An alanine near the end of a helix lies in the middle of this binding site, with greasy side chains on one side and a short polar turn on the other. It belongs to an ankyrin repeat domain-containing protein from Wolbachia, and the binder is a nanobody of 117 residues.

Target sequence: MTLDDFLKMLEEINDTSGLSKNNIVERIKIKLERIDLRRWEDSGFNINHIFTTHSDLDPVETTLLHFTAKSGYENIVITLIEYGAYVDAWDSDGCTPLHFAA

Starting nanobody: QVQLAESGGGLVQPGGSLRLSCSASGGIDNFVLVGWYRQAPGKQRELVASIILKPIPSTNYADSVKGRFTISRDNVEKRVYLEMNNLKPEDTAVYYCNAYESRAFYWGQGTQVTVSS

Co-folded model of the target and the binder:
Amino acid sequence: MTLDDFLKMLEEINDTSGLSKNNIVERIKIKLERIDLRRWEDSGFNINHIFTTHSDLDPVETTLLHFTAKSGYENIVITLIEYGAYVDAWDSDGCTPLHFAA
Amino acid sequence: QVQLAESGGGLVQPGGSLRLSCSASGGIDNFVLVGWYRQAPGKQRELVASIILKPIPSTNYADSVKGRFTISRDNVEKRVYLEMNNLKPEDTAVYYCNAYESRAFYWGQGTQVTVSS
């Protein structure tokens, strides 16, 4: 899945009503491409799983929380925190750069 | 840059109470989410309680503290509080305030809470 497609998928989920800790995993599962879904399944659908996105340049690899927080997808951020996602990869400056393929 | 400050930590006997306070240099009201996390020696940092400030306010608690801890916002003082009651030795940790705004998380420096007889 390309970075742009992955972020667009997350944006659609962020904009959908009724998002909660009880449905966020299933809502992501139904939108993932087969290889990404299988990799996540192998982790036990771990909410802290490192997703890999692809582009013409370098891959971007990080958690759902990091992808959504940096992108400003506030509903997903809230939901992931309530689900138990780790925040400790963030420093007091509040950012870890997303690695973008140009 | 936003700076968060925690206060109210200290030493308390089992069964005692403490109230932690979190403030931000620009005020806490602009944040989407404010949370209290704790880290005990040798353990991962864990969420204790959170309060969503926007769009619709709500609170959430870890099972281990539910019924004993209360997170709240004071709109006049522009602070978020964690009121901790019936404290137990397993509550001993460094407590951190965390806030989310404008695509970033911010952390305070932490305040030590020690529950010991």

Residues are numbered sequentially along each chain, not by an antibody scheme. All structures and binding effects here are calculated, and only experiments could confirm them.

That alanine is the target's Ala69. In the starting model, the nanobody's CDR3 loop lays Tyr100 and Phe105 against it and rests Arg103 on the neighbouring turn. CDR1 and CDR2 meet the target helix bearing Glu74, Ile78 and Ile81, while framework residues reach the loop around the target's Val87. Each step mutates the nanobody and is compared with the incumbent, the best design so far.

The first step combines Lys54→Arg in CDR2 with Ala104→Arg in CDR3, and predicted binding is improved. Lys54 only grazed the target's Ile78, whereas Arg54 forms a salt bridge with its Glu74. Ala104 lay against the target's Gly94; Arg104 hydrogen-bonds to the backbone of Ser92. In the framework, Trp107 gains contact with the target's Ala89, and Gln44 stops packing on its Tyr86. Long, positive side chains plausibly suit these acidic edges of the site, though neither mutation can take the credit alone. Both are carried forward.

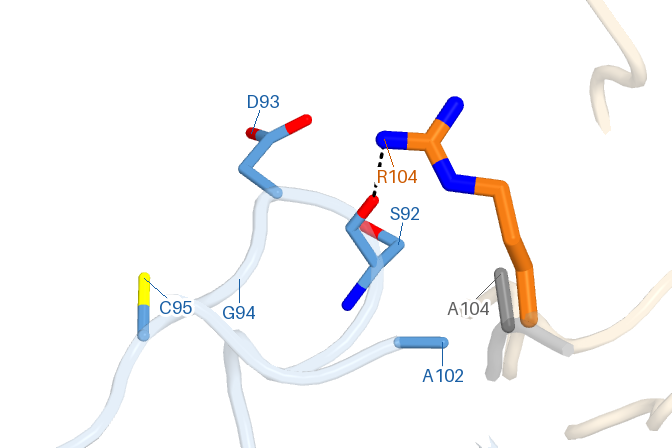
Ala104→Arg near the target's Ser92, Asp93 and Gly94, with the old side chain gray, the new one orange and target residues blue. These views use one predicted model apiece and draw its polar contacts as dashes; the discussion ignores those that don't recur across predictions.

Tyr100→Leu, in CDR3, sharply reduces predicted binding. The tyrosine packs against the target's Ala69 and Val77 and hydrogen-bonds to the Ala69 backbone. Leucine is hydrophobic but shorter, with neither ring nor hydroxyl. The variant has no reliable modelled pose, so its own contacts are unknown.

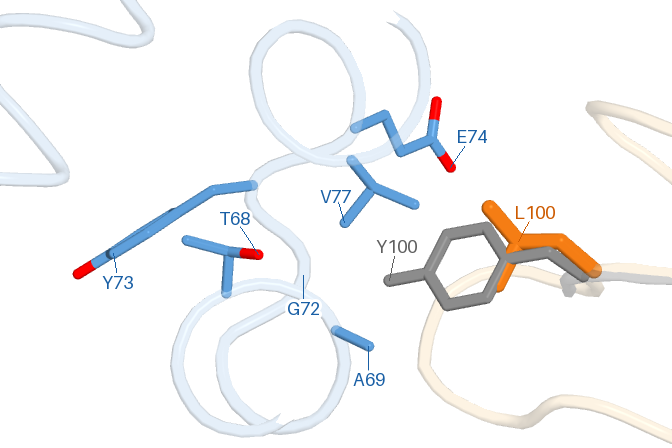
Tyr100→Leu beside the target's Ala69, Glu74 and Val77.

With Tyr100→Ile, predicted binding again falls steeply, and the nanobody cannot be placed with confidence. Isoleucine branches close to the backbone and cannot supply the hydrogen bond to the target's Ala69. Greasiness alone appears insufficient here.

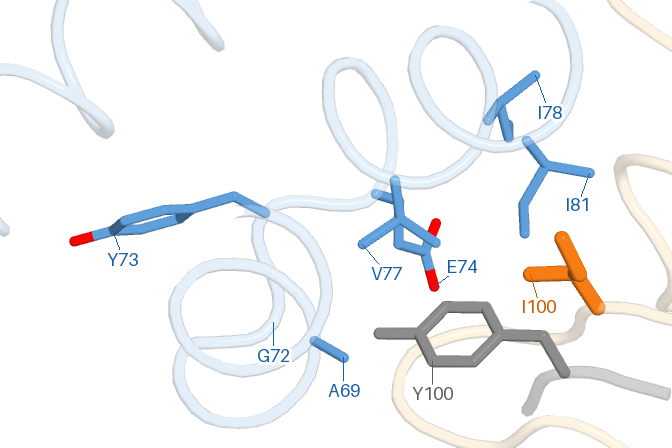
Tyr100→Ile with the target's Ala69, Val77 and Ile78.

Arg103→Gly, also in CDR3, reduces predicted binding. Arginine lies along the target's Lys70, Ser71 and Gly72, while glycine only brushes Ala69, Lys70 and Trp90. The nanobody's Trp107 also trades the target's Ala89 for Asp91. Removing the side chain uncovers the turn and may loosen CDR3 as well.

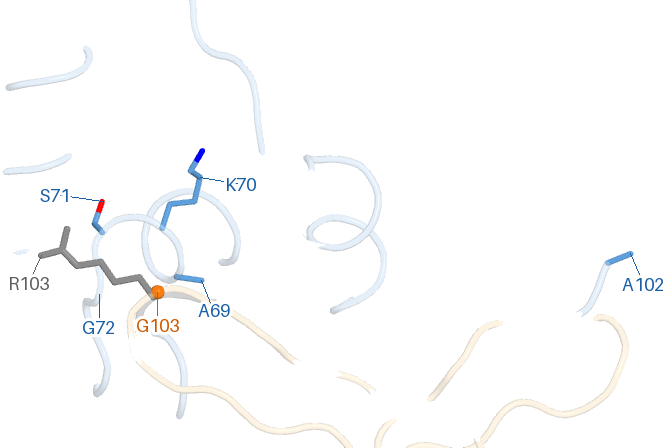
Arg103→Gly by the target's Lys70, Ser71 and Gly72.

Next comes Tyr100→Thr, and predicted binding is greatly reduced. No dependable pose emerges. Threonine has a hydroxyl, but holds it close to the main chain, probably too far back to reach the target's Ala69, and offers little surface to Val77.

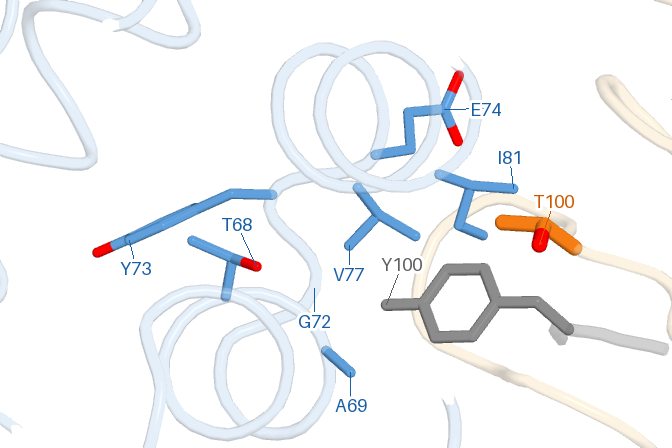
Tyr100→Thr near the target's Ala69, Gly72 and Val77.

Arg103→Lys leaves predicted binding essentially unchanged. Lysine covers the same stretch of the target, Lys70 through Gly72. Taken with the glycine result, this suggests that a long side chain matters more than arginine's particular head group, although the role of positive charge is untested. The incumbent keeps arginine.

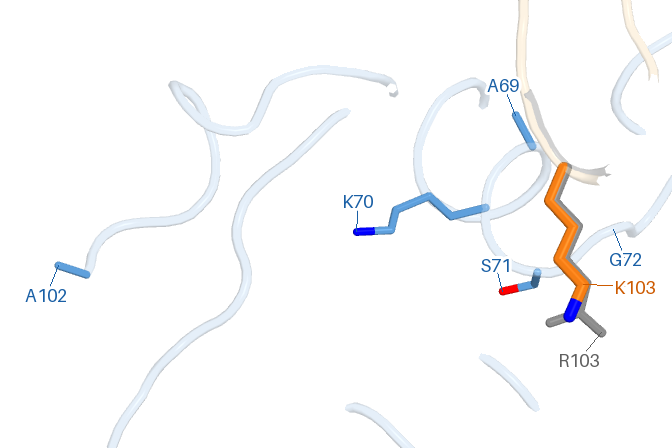
Arg103→Lys alongside the target's Lys70, Ser71 and Gly72.

Phe105→Glu, in CDR3, brings a large reduction in predicted binding. The phenylalanine sits among the target's Leu65, Ala69, Ile81 and Val87, and its backbone hydrogen-bonds to that of Ser92. The variant gives no trustworthy pose. A carboxylate would be costly to strip of water in this nonpolar pocket, and nearby target aspartates may repel it.

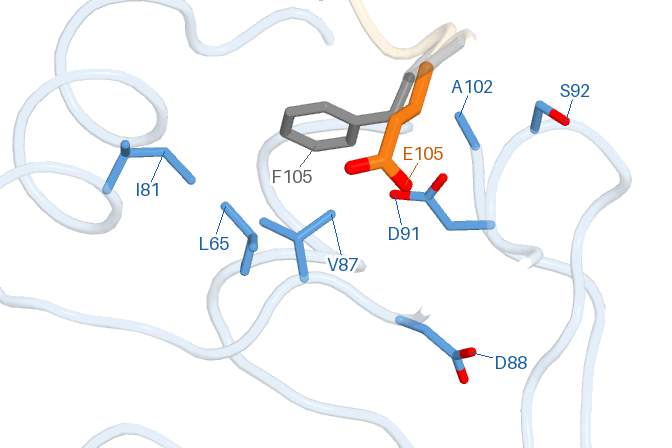
Phe105→Glu, laid onto the earlier design's pose, with the target's Leu65, Ile81 and Val87.

Pairing Arg54→His with Tyr100→Ser reduces predicted binding severely, leaving the pose uncertain. Histidine is shorter than arginine and mostly neutral, a poor substitute in the salt bridge with the target's Glu74. Serine is too small to span Ala69 and Val77 as tyrosine does. The earlier losses at position 100 suggest that serine could suffice to explain this, but the two effects cannot be separated.

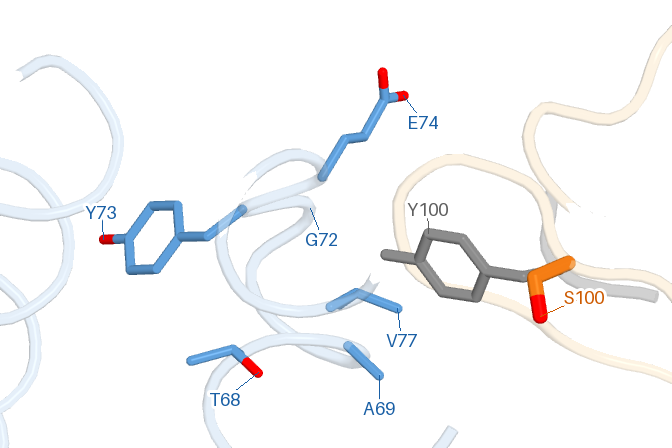
Tyr100→Ser, laid onto the earlier design's pose, near the target's Ala69 and Val77.

After Leu33→Phe in CDR1, predicted binding is about the same. Leucine touches the target's Ile78 in the incumbent, and phenylalanine touches Ile81, one helical turn along. One hydrophobic contact seems to replace another of similar worth, and leucine stays.

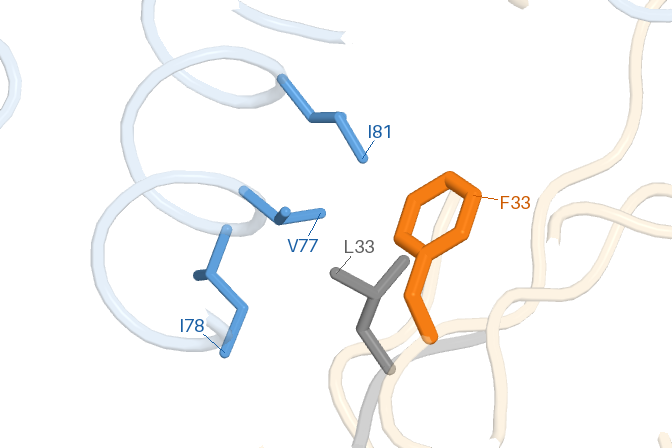
Leu33→Phe next to the target's Val77, Ile78 and Ile81.

Phe105→Lys cuts predicted binding heavily, and no convincing complex is modelled. Lysine's flexible chain ends in a charge, ill suited to replacing a ring among the target's Leu65, Ala69, Ile81 and Val87. Since glutamate fares as badly, the pocket appears to reject charge of either sign.

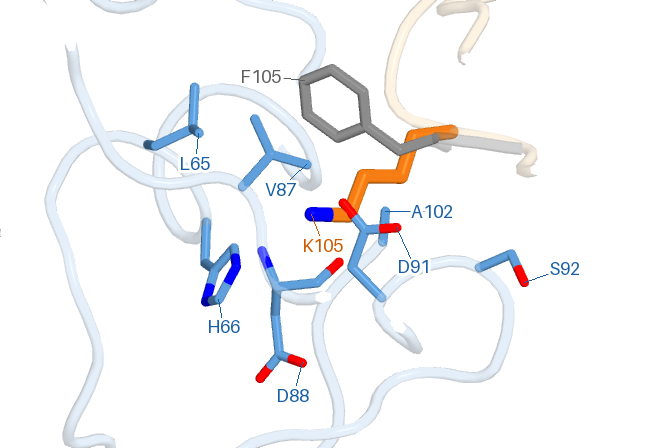
Phe105→Lys, laid onto the earlier design's pose, by the target's Leu65, Val87 and Asp91.

Under Phe105→Tyr, predicted binding is also far lower, with no settled pose. The ring is retained and only a hydroxyl is added. A reasonable inference is that the pocket around the target's Leu65 and Val87 has no room for that group, or no partner to satisfy it.

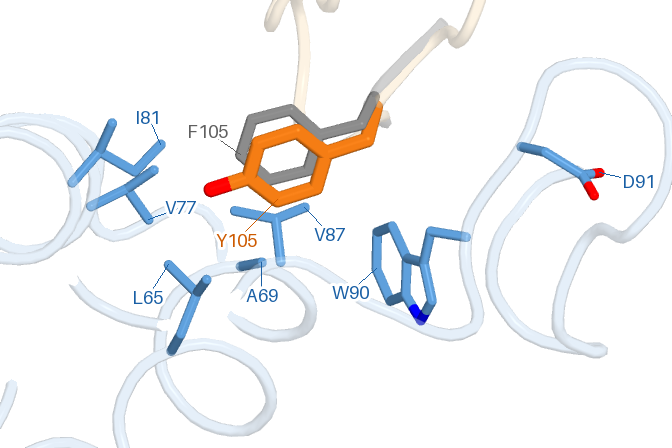
Phe105→Tyr among the target's Leu65, Ala69, Ile81 and Val87.

Phe31→Ile, in CDR1, improves predicted binding. Neither residue makes a persistent contact with the target, so the interface offers no direct explanation. An effect on the shape of CDR1 is possible but unproven. Ile31 joins the incumbent.

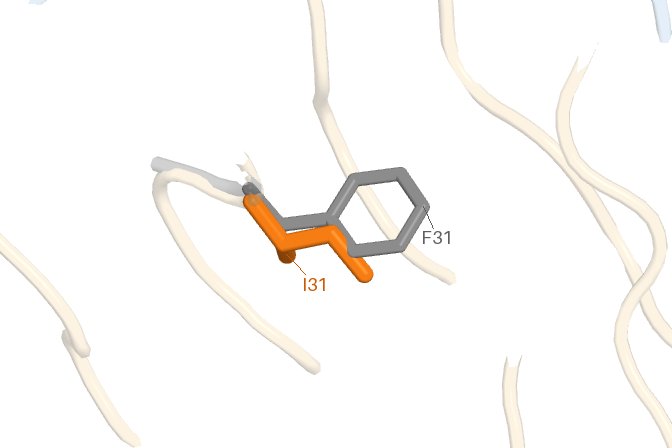
Phe31→Ile, with no target residue close enough to be drawn.

With Ile52→Thr in CDR2, predicted binding improves again. Both side chains pack on the target's Ile78, and the framework's Asn60 now meets the target's Glu82. Threonine keeps the branched shape while being smaller and more polar, which may suit this border between hydrophobic and acidic surface. The mutation is kept.

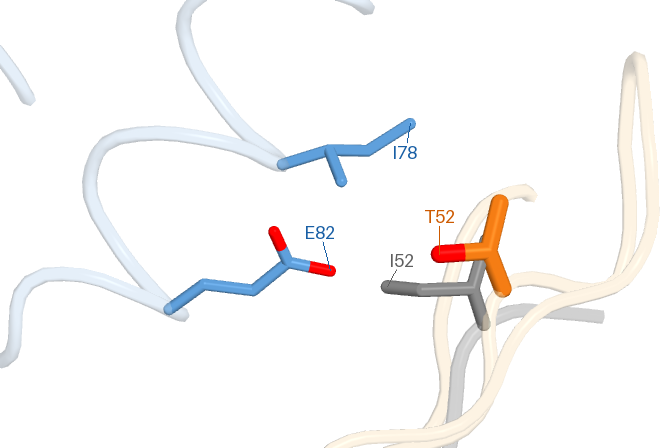
Ile52→Thr near the target's Ile78 and Glu82.

Val32→Arg in CDR1 together with Phe105→Leu leaves predicted binding much reduced. Val32 packed on the target's Glu74 and Ile78; Arg32 keeps Ile78 and forms a salt bridge with Glu74, while Arg54 loses its own. Phe105 contacted the target's Leu65, Ala69, Val77, Ile81 and Val87, but leucine retains only Val87 and adds Trp90.

The whole pose shifts. The nanobody's Leu47 moves from the target's Ile81 to Glu82, Thr52 leaves Ile78 to hydrogen-bond with Glu82, and Asn60 reaches Lys21. These new contacts apparently do not make up for a poorly filled pocket, though either mutation could be driving the loss.

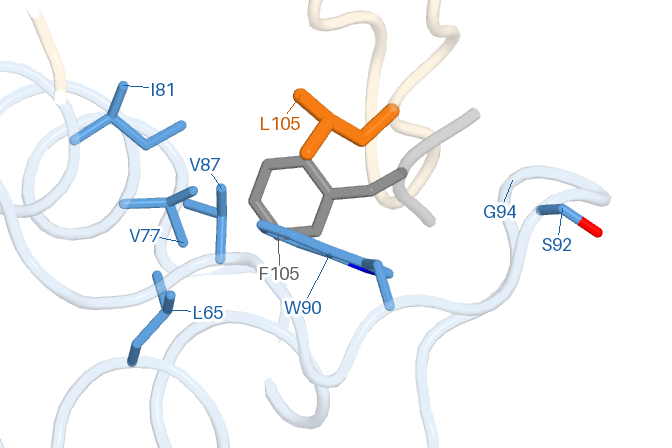
Phe105→Leu with the target's Leu65, Val87 and Trp90.

Phe105→Met on its own reduces predicted binding, less drastically. Like leucine, methionine lies against the target's Val87 and Trp90 and gives up Leu65, Ala69, Val77 and Ile81. Elsewhere, Tyr100 picks up the target's Glu74 and Arg104 its Gly94. A flexible nonpolar chain seems better tolerated than a polar or charged group, yet it does not fill the space as the flat ring does.

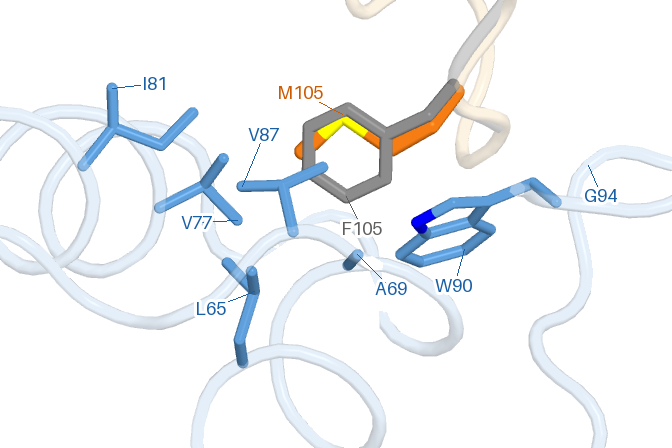
Phe105→Met amid the target's Leu65, Ile81, Val87 and Trp90.

When Ser50→Asn in CDR2 accompanies Tyr100→Phe, predicted binding is reduced. Position 50 stays peripheral, with serine skimming the target's Glu82 and asparagine skimming Ile81 and Glu82. Phe100 preserves the packing on the target's Ala69 and Val77 but lacks the hydrogen bond. Arg103 gains a hydrogen bond to the target's Lys70 backbone, and Leu47 loses Ile81. The ring may be what keeps the pose intact, and the missing hydroxyl is a likely cost, but Asn50 may contribute too.

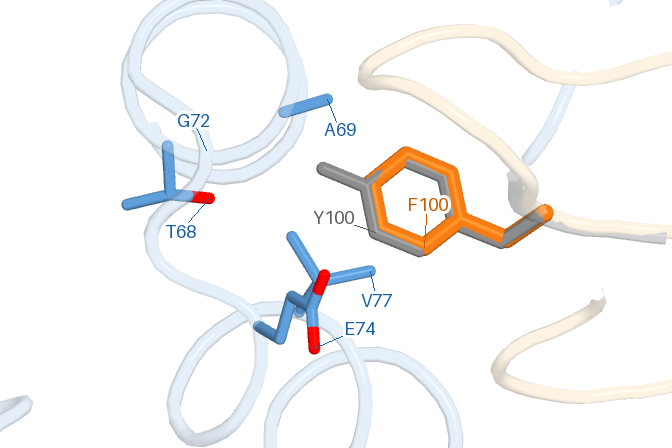
Tyr100→Phe against the target's Ala69 and Val77.

Tyr100→Lys lowers predicted binding by a wide margin and yields no credible pose. Lysine is long and can donate hydrogen bonds, but it has no broad face to set against the target's Ala69 and Val77. The nearby Glu74 evidently does not compensate.

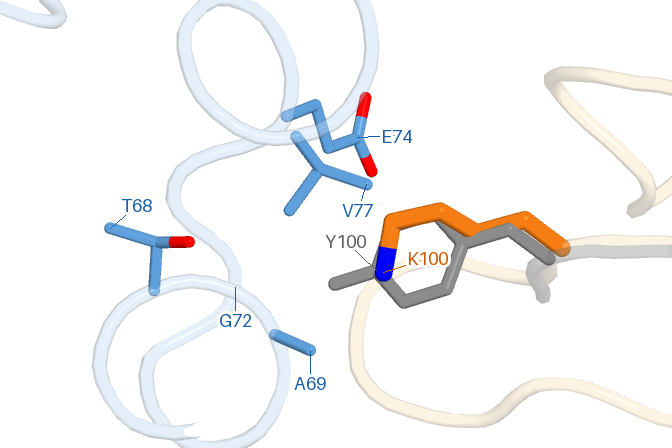
Tyr100→Lys, laid onto the earlier design's pose, near the target's Ala69, Glu74 and Val77.

The best design overall carries Phe31→Ile, Ile52→Thr, Lys54→Arg and Ala104→Arg. Its predicted binding is greatly improved over the start, and its interface is modelled with confidence.

Final nanobody: QVQLAESGGGLVQPGGSLRLSCSASGGIDNIVLVGWYRQAPGKQRELVASITLRPIPSTNYADSVKGRFTISRDNVEKRVYLEMNNLKPEDTAVYYCNAYESRRFYWGQGTQVTVSS

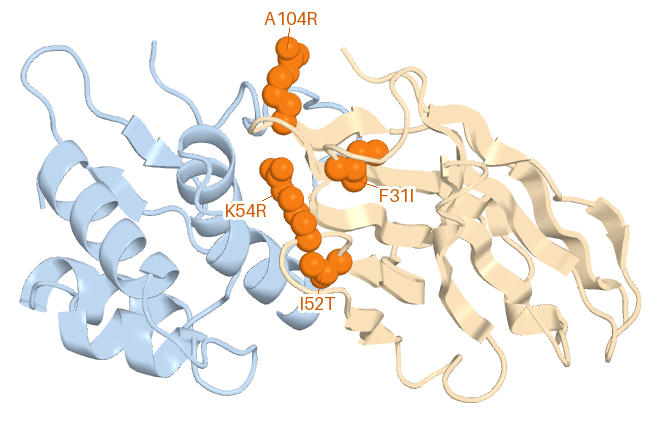
The final complex, with the target pale blue, the binder pale orange and side chains that differ from the start as orange spheres.

The predictions favor a binder built on two distinct aromatic residues in CDR3. Position 100 calls for tyrosine, whose ring covers the target's Ala69 and Val77 and whose hydroxyl can reach the Ala69 backbone. Position 105 calls for phenylalanine, filling the pocket lined by the target's Leu65, Ala69, Val77, Ile81 and Val87.

Around them, the models favor a long arginine or lysine at 103 across the target's Lys70 to Gly72 turn. They also favor arginines at 54 and 104, tested as a pair, with the first bridging to the target's Glu74 and the second ending up against its Asp93. The target's Ile78 and Ile81 are covered by valine at 32, leucine or phenylalanine at 33 and a compact threonine at 52, while framework Tyr37, Arg45 and Trp107 cover its Val87 to Ala89 loop. Isoleucine is preferred to phenylalanine at 31, for reasons the contacts do not reveal. The choices predicted to weaken binding, and so to be avoided, are a non-aromatic residue at 100, glycine at 103, and a charge, a hydroxyl or an aliphatic replacement for the ring at 105.